# Antibody variants against HlyU

The target was the transcriptional activator HlyU from Alphaproteobacteria.

Target sequence, possibly a single domain (its residues carry no prefix): MSFWKTLFGGKSAAHSTAAKTSPPEAYNGFTIRAAPFKADAQYQAAGFIEKEIAGVRKEHHFIRADFFASYDDAVTFSLTKARQIIDLQGDRVFD

Starting antibody Fv (heavy chain H: and light chain L:, each numbered sequentially): VH: QVQLVQSGAEVKKPGASVKVSCKAFGYTFTYDDIHWVRQAPGQGLEWVGWIFPLIGATNYAQKFQGRVTMTRDTSISTAYMELSRLRSDDTAVYYCARENVNDIWSSIWGQGTMVTVSS VL: DIQMTQSPSSVSASVGDRVTIACRASESISNSLNWYQQRPGKAPQLLIYAASRLQSGVPSRFSGSGSGTDFTLTINSLQPEDFATYYCQQVGLKPLTFGGGTKLEIK

Backbone model:
């Protein structure tokens, strides 16, 4: 189940109600944030990747099927995955 | 230069345990996930589980729950898979594989470790 | 768990032929599918990720297509080094799962 994969038009309400984010962090010209959210007694890994391209702020939301008892562990994992996504896709993450 | 080097072949009796090591070279060990995959002789590939070395978090296939333990030692860039209560159908080549930053799943696999379980 | 059904289980072909291998997921995995080549006695090697993205260093005669539940690996103009076993793998949801494999043989 991952309604978070819906593009911005369909996903804006989900990120505003799901969980708080970690502080924003710069990575290779992008801004990344972890956004783990509660799933039963655990935190499900998730995050945001953002960049301003040609004056337009682009955003990509990702959710992982990875669960952690510790919020801090979920944050660490989510940020590591955001960096991996950026390294793989670069600006194409927003396509 | 990037490679995973596994420990050597093992011969075990039913009921014993085996611990296979996977030493990483040429990258920051804690950056990427390590997956364990096995292949019985003449058979296909089977996912055993996963470890995230930075924090040691794991996830195992249901079939192995209770018999497998995946650990790591970040000071020597080494991941381990221990399988207990061995039986003859655990005979397989066990691979470690790296999920890397440039590809979601890496072309970087260890050379494999043959584990033979026989009486 | 997501089951991966791969067909055919084996195929015989000649150098220069075009071969197509199919893989079906028991539920949608979007494009979270990899293809591997495995030569006898060797570890698998990644050919294609994200259903259609060619791994660095893989010859362009390999291509992948599909999304959702139905996926295809195509090998154009087979070369002698292409005779191996091929596996699909879903990477959308743990536990990760492989197809049963397709053995590609000469003749």
């Amino acid at each position: 189940m991952s309604f978070w994969k819906t593009l911005f038009g369909g996903k804006s309400a989900a990120h505003s109600t799901a969980a708080k984010t970690s502080p924003p962090e710069a990575y290779n010209g992008f801004t990344i944030r972890a956004a783990p959210f509660k799933a039963d007694a655990q935190y499900q890994a998730a995050g945001f990747i953002e960049k301003e391209i040609a004056g337009v702020r682009k955003e990509h939301h990702f959710i992982r099927a990875d669960f952690f008892a510790s919020y801090d562990d979920a944050v660490t994992f989510s940020l590591t995955k955001a960096r991996q996504i950026i390294d793989l896709q670069g600006d194409r993450v927003f396509d | 230069q990037v490679q995973l080097v596994q420990s050597g072949a093992e011969v075990k009796k039913p009921g014993a345990s085996v611990k296979v090591s996977c030493k990483a070279f040429g990258y920051t060990f804690t950056y990427d996930d390590i997956h364990w995959v096995r292949q019985a002789p003449g058979q296909g590939l089977e996912w055993v589980g996963w470890i995230f070395p930075l924090i040691g978090a794991t996830n195992y296939a249901q079939k192995f729950q209770g018999r497998v333990t995946m650990t790591r030692d970040t000071s020597i860039s080494t991941a381990y898979m221990e399988l207990s209560r061995l039986r003859s159908d655990d005979t397989a080549v066990y691979y470690c594989a790296r999920e890397n930053v440039n590809d979601i799943w890496s072309s970087i696999w260890g050379q494999g470790t043959m584990v033979t379980v026989s009486s | 768990d997501i089951q991966m059904t791969q067909s055919p289980s084996s195929v015989s072909a000649s150098v220069g032929d075009r071969v197509t291998i199919a893989c079906r997921a028991s539920e949608s995995i979007s494009n979270s599918l990899n293809w591997y080549q495995q030569r006898p006695g060797k570890a698998p090697q990644l050919l294609i990720y994200a259903a259609s993205r060619l791994q660095s260093g893989v010859p362009s005669r390999f291509s992948g297509s599909g999304s959702g539940t139905d996926f295809t690996l195509t090998i154009n103009s087979l070369q002698p080094e292409d005779f191996a076993t091929y596996y699909c793998q879903q990477v959308g949801l743990k536990p990760l799962t492989f197809g049963g494999g397709t053995k590609l043989e000469i003749k």

All structures and binding outcomes here were predicted from computer models, and none was measured.

## Variant 1: H:D103S and L:K94Q

H:D103 grazed L88, while L:K94 formed a salt bridge with D66 near the like-charged R64. With these mutations, predicted binding went down. The variant had no reliable pose, but glutamine cannot form a salt bridge, which may have mattered in the starting arrangement.

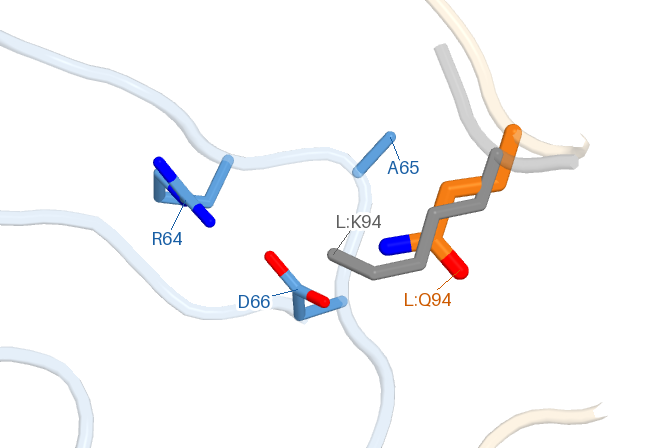
L:K94Q overlaid on the earlier pose, with the old side chain gray, the new one orange, and target residues R64, A65 and D66 blue. The close-ups each come from a single predicted structure, whose polar contacts are dashed; the text goes by what most predictions agree on, which may be fewer bonds.

## Variant 2: H:F52Y and H:L54P

In CDR-H2, H:F52 rested against the helix residues F77 and T80, and H:L54 against T76. The pair was predicted to be strongly unfavorable. No dependable pose emerged. Proline may have distorted the loop, or the added hydroxyl may have fitted poorly against the helix.

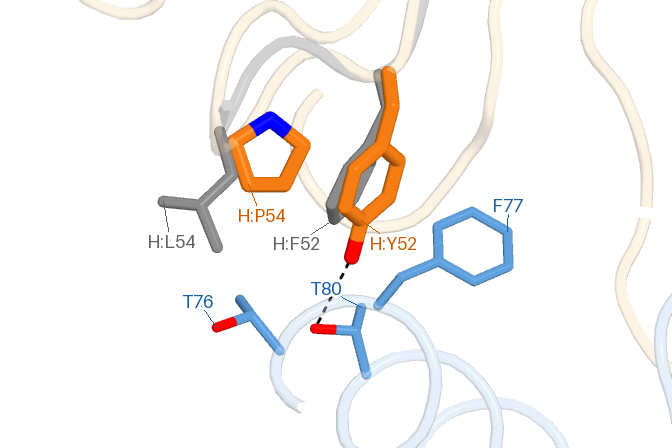
H:F52Y and H:L54P with target residues T76, F77 and T80.

## Variant 3: H:Y31D, H:V101L and L:K94Y

H:Y31 in CDR-H1 lay against Q84, made a backbone hydrogen bond to it, and hydrogen-bonded to D87. H:V101 also touched Q84, and L:K94 paired with D66. So mutated, the binder was expected to bind less readily. Its placement was uncertain, though losing the tyrosine's contacts or the lysine's charge could have contributed.

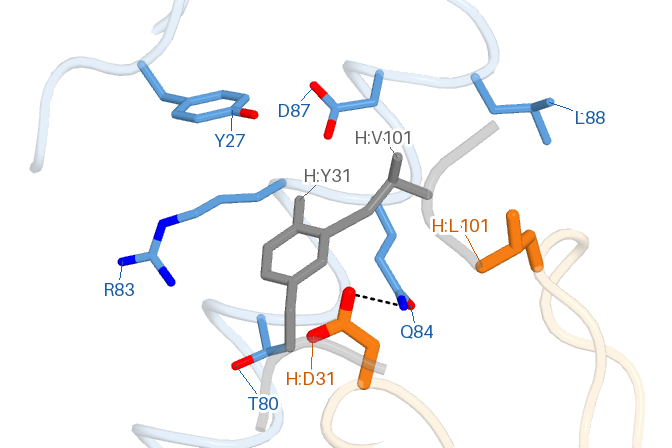
H:Y31D and H:V101L with target residues including Q84, D87 and L88.

## Variant 4: H:Y31D, H:N102G and H:D103S

H:Y31 engaged Q84 and D87, whereas H:N102 and H:D103 in CDR-H3 only brushed L88. Once these mutations were in place, the binder was predicted to hold the target more loosely. No clear pose explained why, although glycine may have made the loop too flexible. The starting design remained the running best.

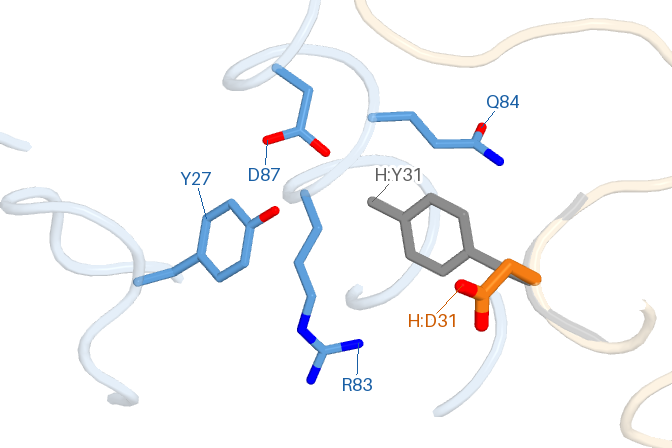
H:Y31D overlaid on the earlier pose, with target residues Y27, R83, Q84 and D87.

## Variant 5: H:Y31D and H:D33N

Both mutations lay in CDR-H1, where H:Y31 contacted Q84 and D87 and H:D33 formed a salt bridge with K81. Predicted binding went up sharply, and this variant became the running best.

The binder shifted on the target. H:D31 settled against T80 and Q84 with a backbone hydrogen bond to K81, while H:N33 hydrogen-bonded to D66 and touched F77. H:D32 took over the K81 salt bridge, and H:F52 traded T80 for F68 and T76. H:W50 left F77, and H:L54 left T76. A neutral amide probably sat beside the acidic D66 more comfortably than aspartate could, but neither mutation was tested alone.

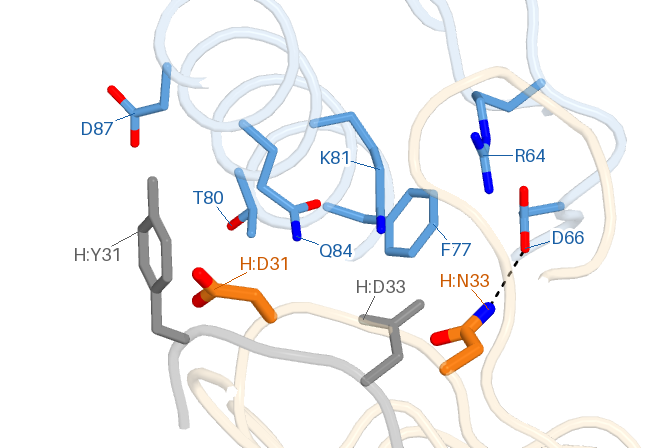
H:Y31D and H:D33N with target residues including D66, F77, T80, K81 and Q84.

## Variant 6: H:D31S and H:W50I

H:D31 contacted T80, K81 and Q84, and H:W50 in CDR-H2 now leaned on F68. The computed effect was strongly unfavorable. The variant could not be placed reliably. Isoleucine may have been a poor substitute for tryptophan's broad aromatic face, though the serine could have shared the blame.

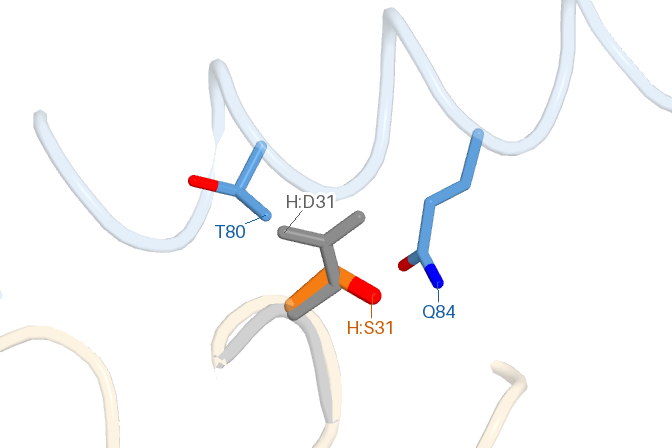
H:D31S overlaid on the earlier pose, with target residues T80 and Q84.

## Variant 7: H:D31G and H:D103M

H:D31 sat against T80 and Q84, while H:D103 scarcely reached R64. With both replaced, the modelled binder bound less readily.

H:G31 kept the backbone hydrogen bond to K81 but lost the packing, and H:M103 stayed peripheral. H:I55 gained T76 and H:A57 gained D73, but H:V101 lost L88 and H:N102 lost its hydrogen bond to Q89. Removing the side chain at H:31 plausibly loosened the fit along the helix.

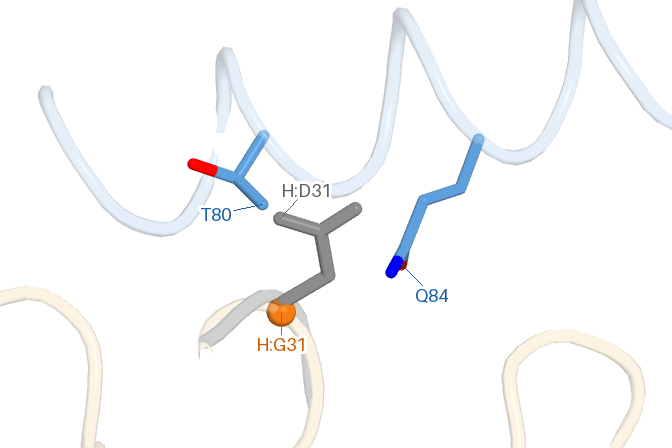
H:D31G with target residues T80 and Q84.

## Variant 8: H:I55W

H:I55 in CDR-H2 rested on the helix residue D73. Once tryptophan replaced it, the binder was predicted to bind far more loosely. There was no trustworthy pose to inspect, but the mutation stood alone, suggesting that this site could not accommodate a large, rigid ring.

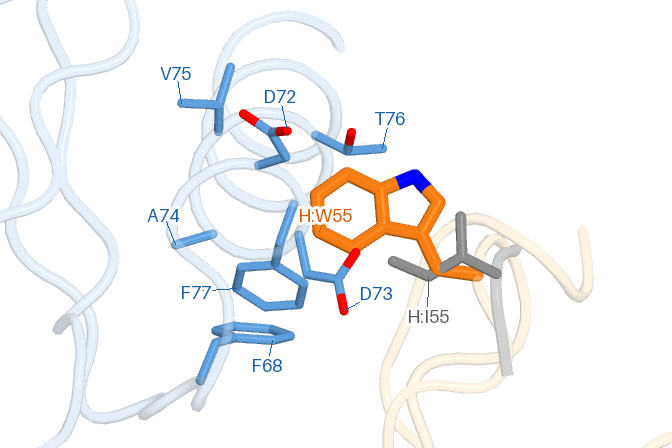
H:I55W overlaid on the earlier pose, with target residues including F68, D73, T76 and F77.

## Variant 9: H:E99Y

H:E99 in CDR-H3 formed a salt bridge with R64 while lying near the like-charged D66. With tyrosine there, predicted binding fell steeply.

H:Y99 only grazed R64, and the pose moved. H:W50 gained F67, but H:N100 lost its backbone hydrogen bond to R64, and H:V101 left Q84 and L88. The salt bridge probably positioned the whole loop, outweighing any repulsion from D66.

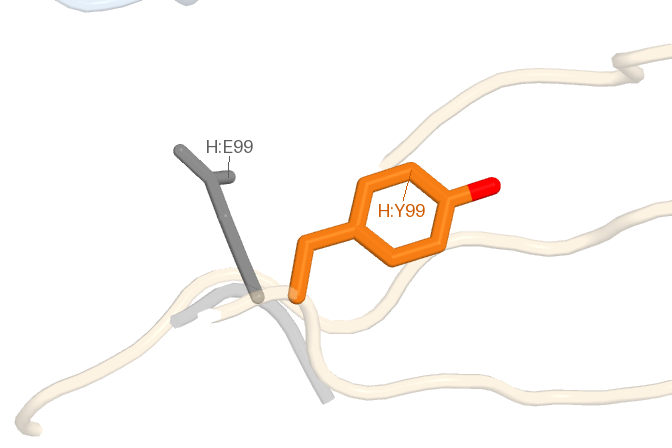
H:E99Y, with the earlier binder overlaid on the new pose and no target residue near enough to draw.

## Variant 10: H:D31S, H:E99Y and L:V91A

H:D31 contacted T80, K81 and Q84, H:E99 paired with R64, and L:V91 brushed A65. The combination was computed to be highly unfavorable.

In a shifted pose, H:S31 and L:A91 made only glancing contacts, and H:Y99 made no consistent one. H:W105 reached L88, but H:N100 and H:V101 lost their backbone hydrogen bonds to R64, and H:V101 left Q84. Given variant 9, removing the glutamate likely explained much of the loss.

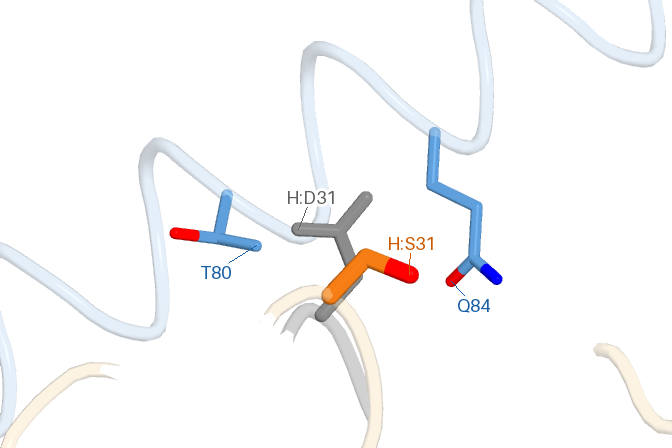
H:D31S with target residues T80 and Q84.

## Variant 11: L:K94Q

In the running best, L:K94 of CDR-L3 no longer paired with D66 and merely skimmed Q42. Carrying glutamine instead, the binder was expected to bind more readily, and the mutation was kept.

L:Q94 lay against F67, where a neutral side chain probably suited the aromatic surface better than an unpaired charge. The same mutation had appeared in variant 1, but there it removed a salt bridge and came with another change. A mutation's value can depend on the pose.

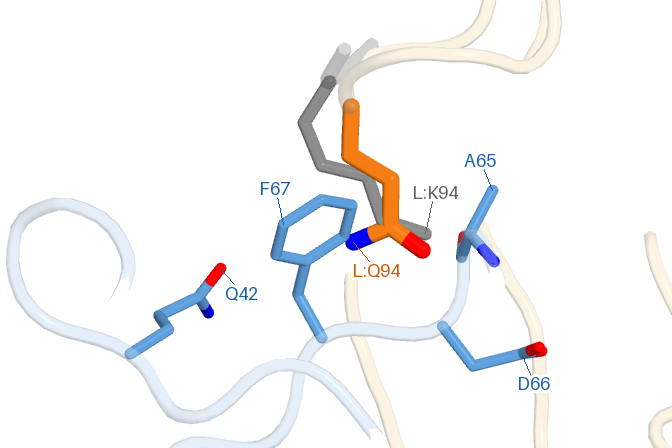
L:K94Q with target residues Q42, A65, D66 and F67.

## Variant 12: H:F52Y

H:F52 nestled among F68, T76 and F77. Once it became tyrosine, the modelled binder held the target more loosely. H:Y52 kept F68 and F77 and hydrogen-bonded to T80, but lost T76. The new bond apparently did not repay the lost packing and the cost of taking a hydroxyl out of water.

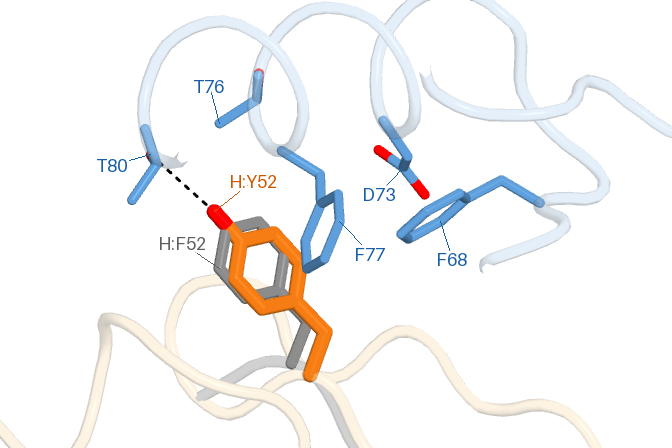
H:F52Y with target residues F68, D73, T76, F77 and T80.

## Variant 13: H:D32Y, H:V101Q and L:Q94Y

H:D32 paired with K81 and hydrogen-bonded to Q84. H:V101 lay against Q84, I85 and L88 with a backbone hydrogen bond to R64, and L:Q94 touched F67. Predicted binding dropped greatly.

H:Y32 rested on Q84 and L:Y94 on F67, while H:Q101 only brushed R64. H:E99 picked up K81 and H:F52 gained T80, but H:D31 left Q84, and the hydrogen bonds from H:N100 to R64 and H:N102 to Q89 disappeared. Losing the aspartate's charge and the valine's hydrophobic fit probably both mattered.

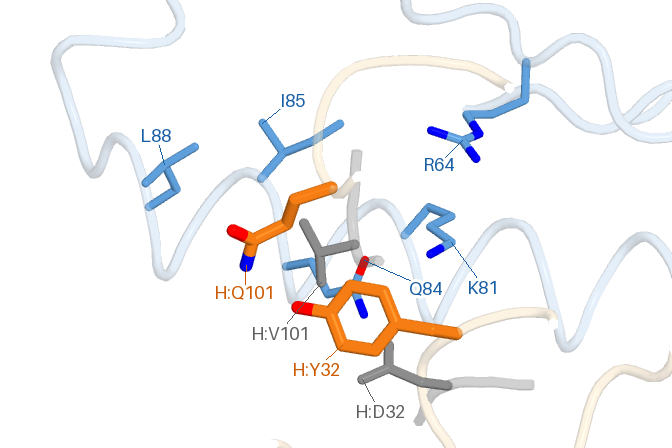
H:V101Q and H:D32Y with target residues R64, K81, Q84, I85 and L88.

## Variant 14: H:N33D, H:N102G and L:V91S

H:N33 hydrogen-bonded to D66 and touched F77, H:N102 hydrogen-bonded to Q89, and L:V91 grazed A65. The prediction was strongly unfavorable. No settled pose resulted. Returning a negative charge to the vicinity of D66 was a plausible cause, consistent with variant 5, although glycine also removed the side chain near Q89.

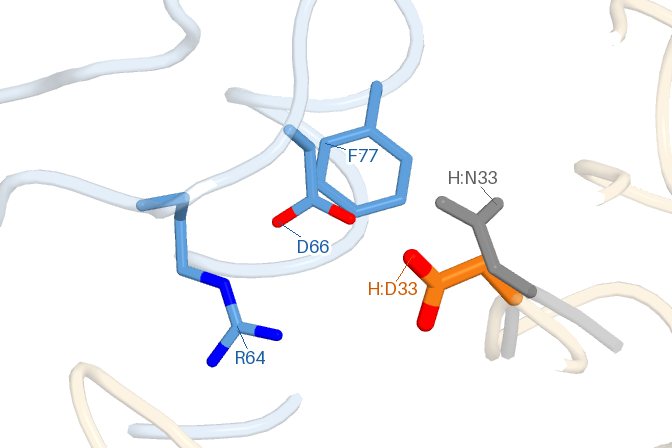
H:N33D with target residues R64, D66 and F77.

## Variant 15: H:N100D, H:N102I and H:D103S

In CDR-H3, H:N100 made a backbone hydrogen bond to R64, H:N102 hydrogen-bonded to Q89, and H:D103 skimmed I63 and R64. The mutated binder was predicted to bind more readily and became the running best.

H:D100 kept the backbone bond, H:I102 lay against L88 and Q89, and H:S103 made no lasting contact. H:I104 gained R64, while H:D31 left Q84. Isoleucine may have extended the hydrophobic contact around L88, and aspartate may have complemented R64's charge, but their contributions could not be separated.

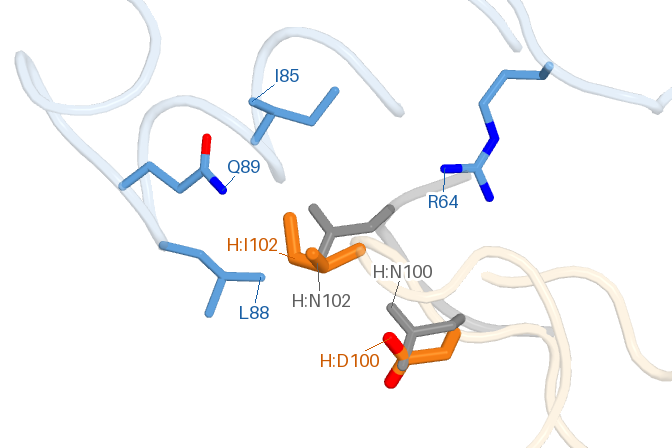
H:N102I and H:N100D with target residues R64, I85, L88 and Q89.

## Variant 16: H:A57G and H:V101K

H:A57 touched F68, and H:V101 fitted against Q84, I85 and L88 while its backbone bonded to R64. Once both were mutated, the binder was expected to bind much more loosely. The pose was unresolved. Glycine removed a methyl group beside F68, and lysine probably brought an unwelcome positive charge near I85, L88 and R64.

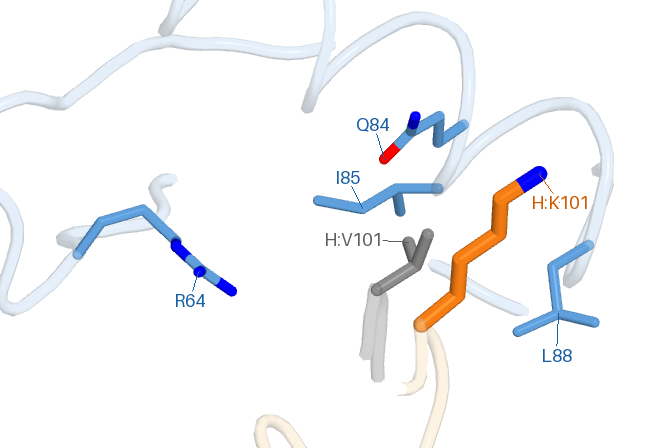
H:V101K with target residues R64, Q84, I85 and L88.

## Variant 17: H:D31T, H:V101K and H:S103I

H:D31 contacted T80 and K81, H:V101 engaged R64, Q84, I85 and L88, and H:S103 had no regular partner. With these mutations, computed binding went down.

H:T31 kept the old contacts and added a hydrogen bond to Q84, while H:I103 grazed R64. H:K101 retained the valine's partners except I85, and H:I102 swapped Q89 for I85. Lysine again seemed a poorer match for this partly hydrophobic patch, though it was never tested alone.

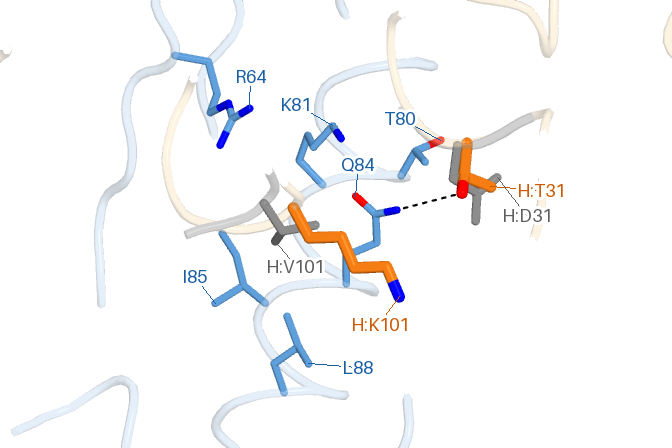
H:V101K and H:D31T with target residues R64, T80, K81, Q84, I85 and L88.

## The overall best design

Variant 15 was the best design, with far better predicted binding than the start. It carried H:Y31D and H:D33N from variant 5, L:K94Q from variant 11, and its own H:N100D, H:N102I and H:D103S.

Final sequence: VH: QVQLVQSGAEVKKPGASVKVSCKAFGYTFTDDNIHWVRQAPGQGLEWVGWIFPLIGATNYAQKFQGRVTMTRDTSISTAYMELSRLRSDDTAVYYCAREDVISIWSSIWGQGTMVTVSS VL: DIQMTQSPSSVSASVGDRVTIACRASESISNSLNWYQQRPGKAPQLLIYAASRLQSGVPSRFSGSGSGTDFTLTINSLQPEDFATYYCQQVGLQPLTFGGGTKLEIK

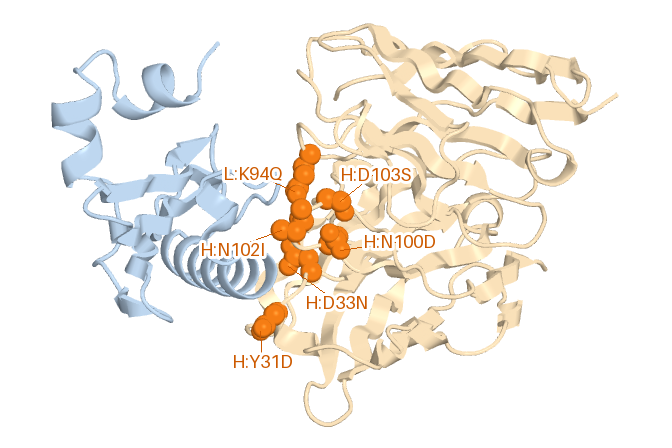
The final complex, with the target pale blue, the binder pale orange, and side chains that differ from the start as orange spheres.

## What HlyU wants from a binder

The predictions favored acidic side chains facing the target's basic ones, with H:E99 at R64 and H:D32 at K81, and a neutral amide at H:33 beside D66. Backbone hydrogen bonds from H:D100 and H:V101 also held R64, while H:D31 rested on T80. In this pose, glutamine was preferred to lysine at L:94, where it touched F67 and bonded to the backbone of A65.

They also favored hydrophobic packing on both sides of these polar contacts. The aromatic H:W50 and H:F52, with the smaller H:I55 and H:A57, covered the surface formed by F68, D73, T76 and F77. The branched H:V101 and H:I102 covered Q84, I85, L88 and Q89. H:103 made little direct contact.

The clearest things to avoid, each tested alone, were tyrosine in place of the H:99 glutamate, tryptophan at H:55, and an added hydroxyl at H:52. Less certainly, because they came with other mutations, the predictions also disfavored aspartate at H:33, polar or charged side chains at H:101, loss of the H:50 ring, and glycine or proline at contact positions in the loops.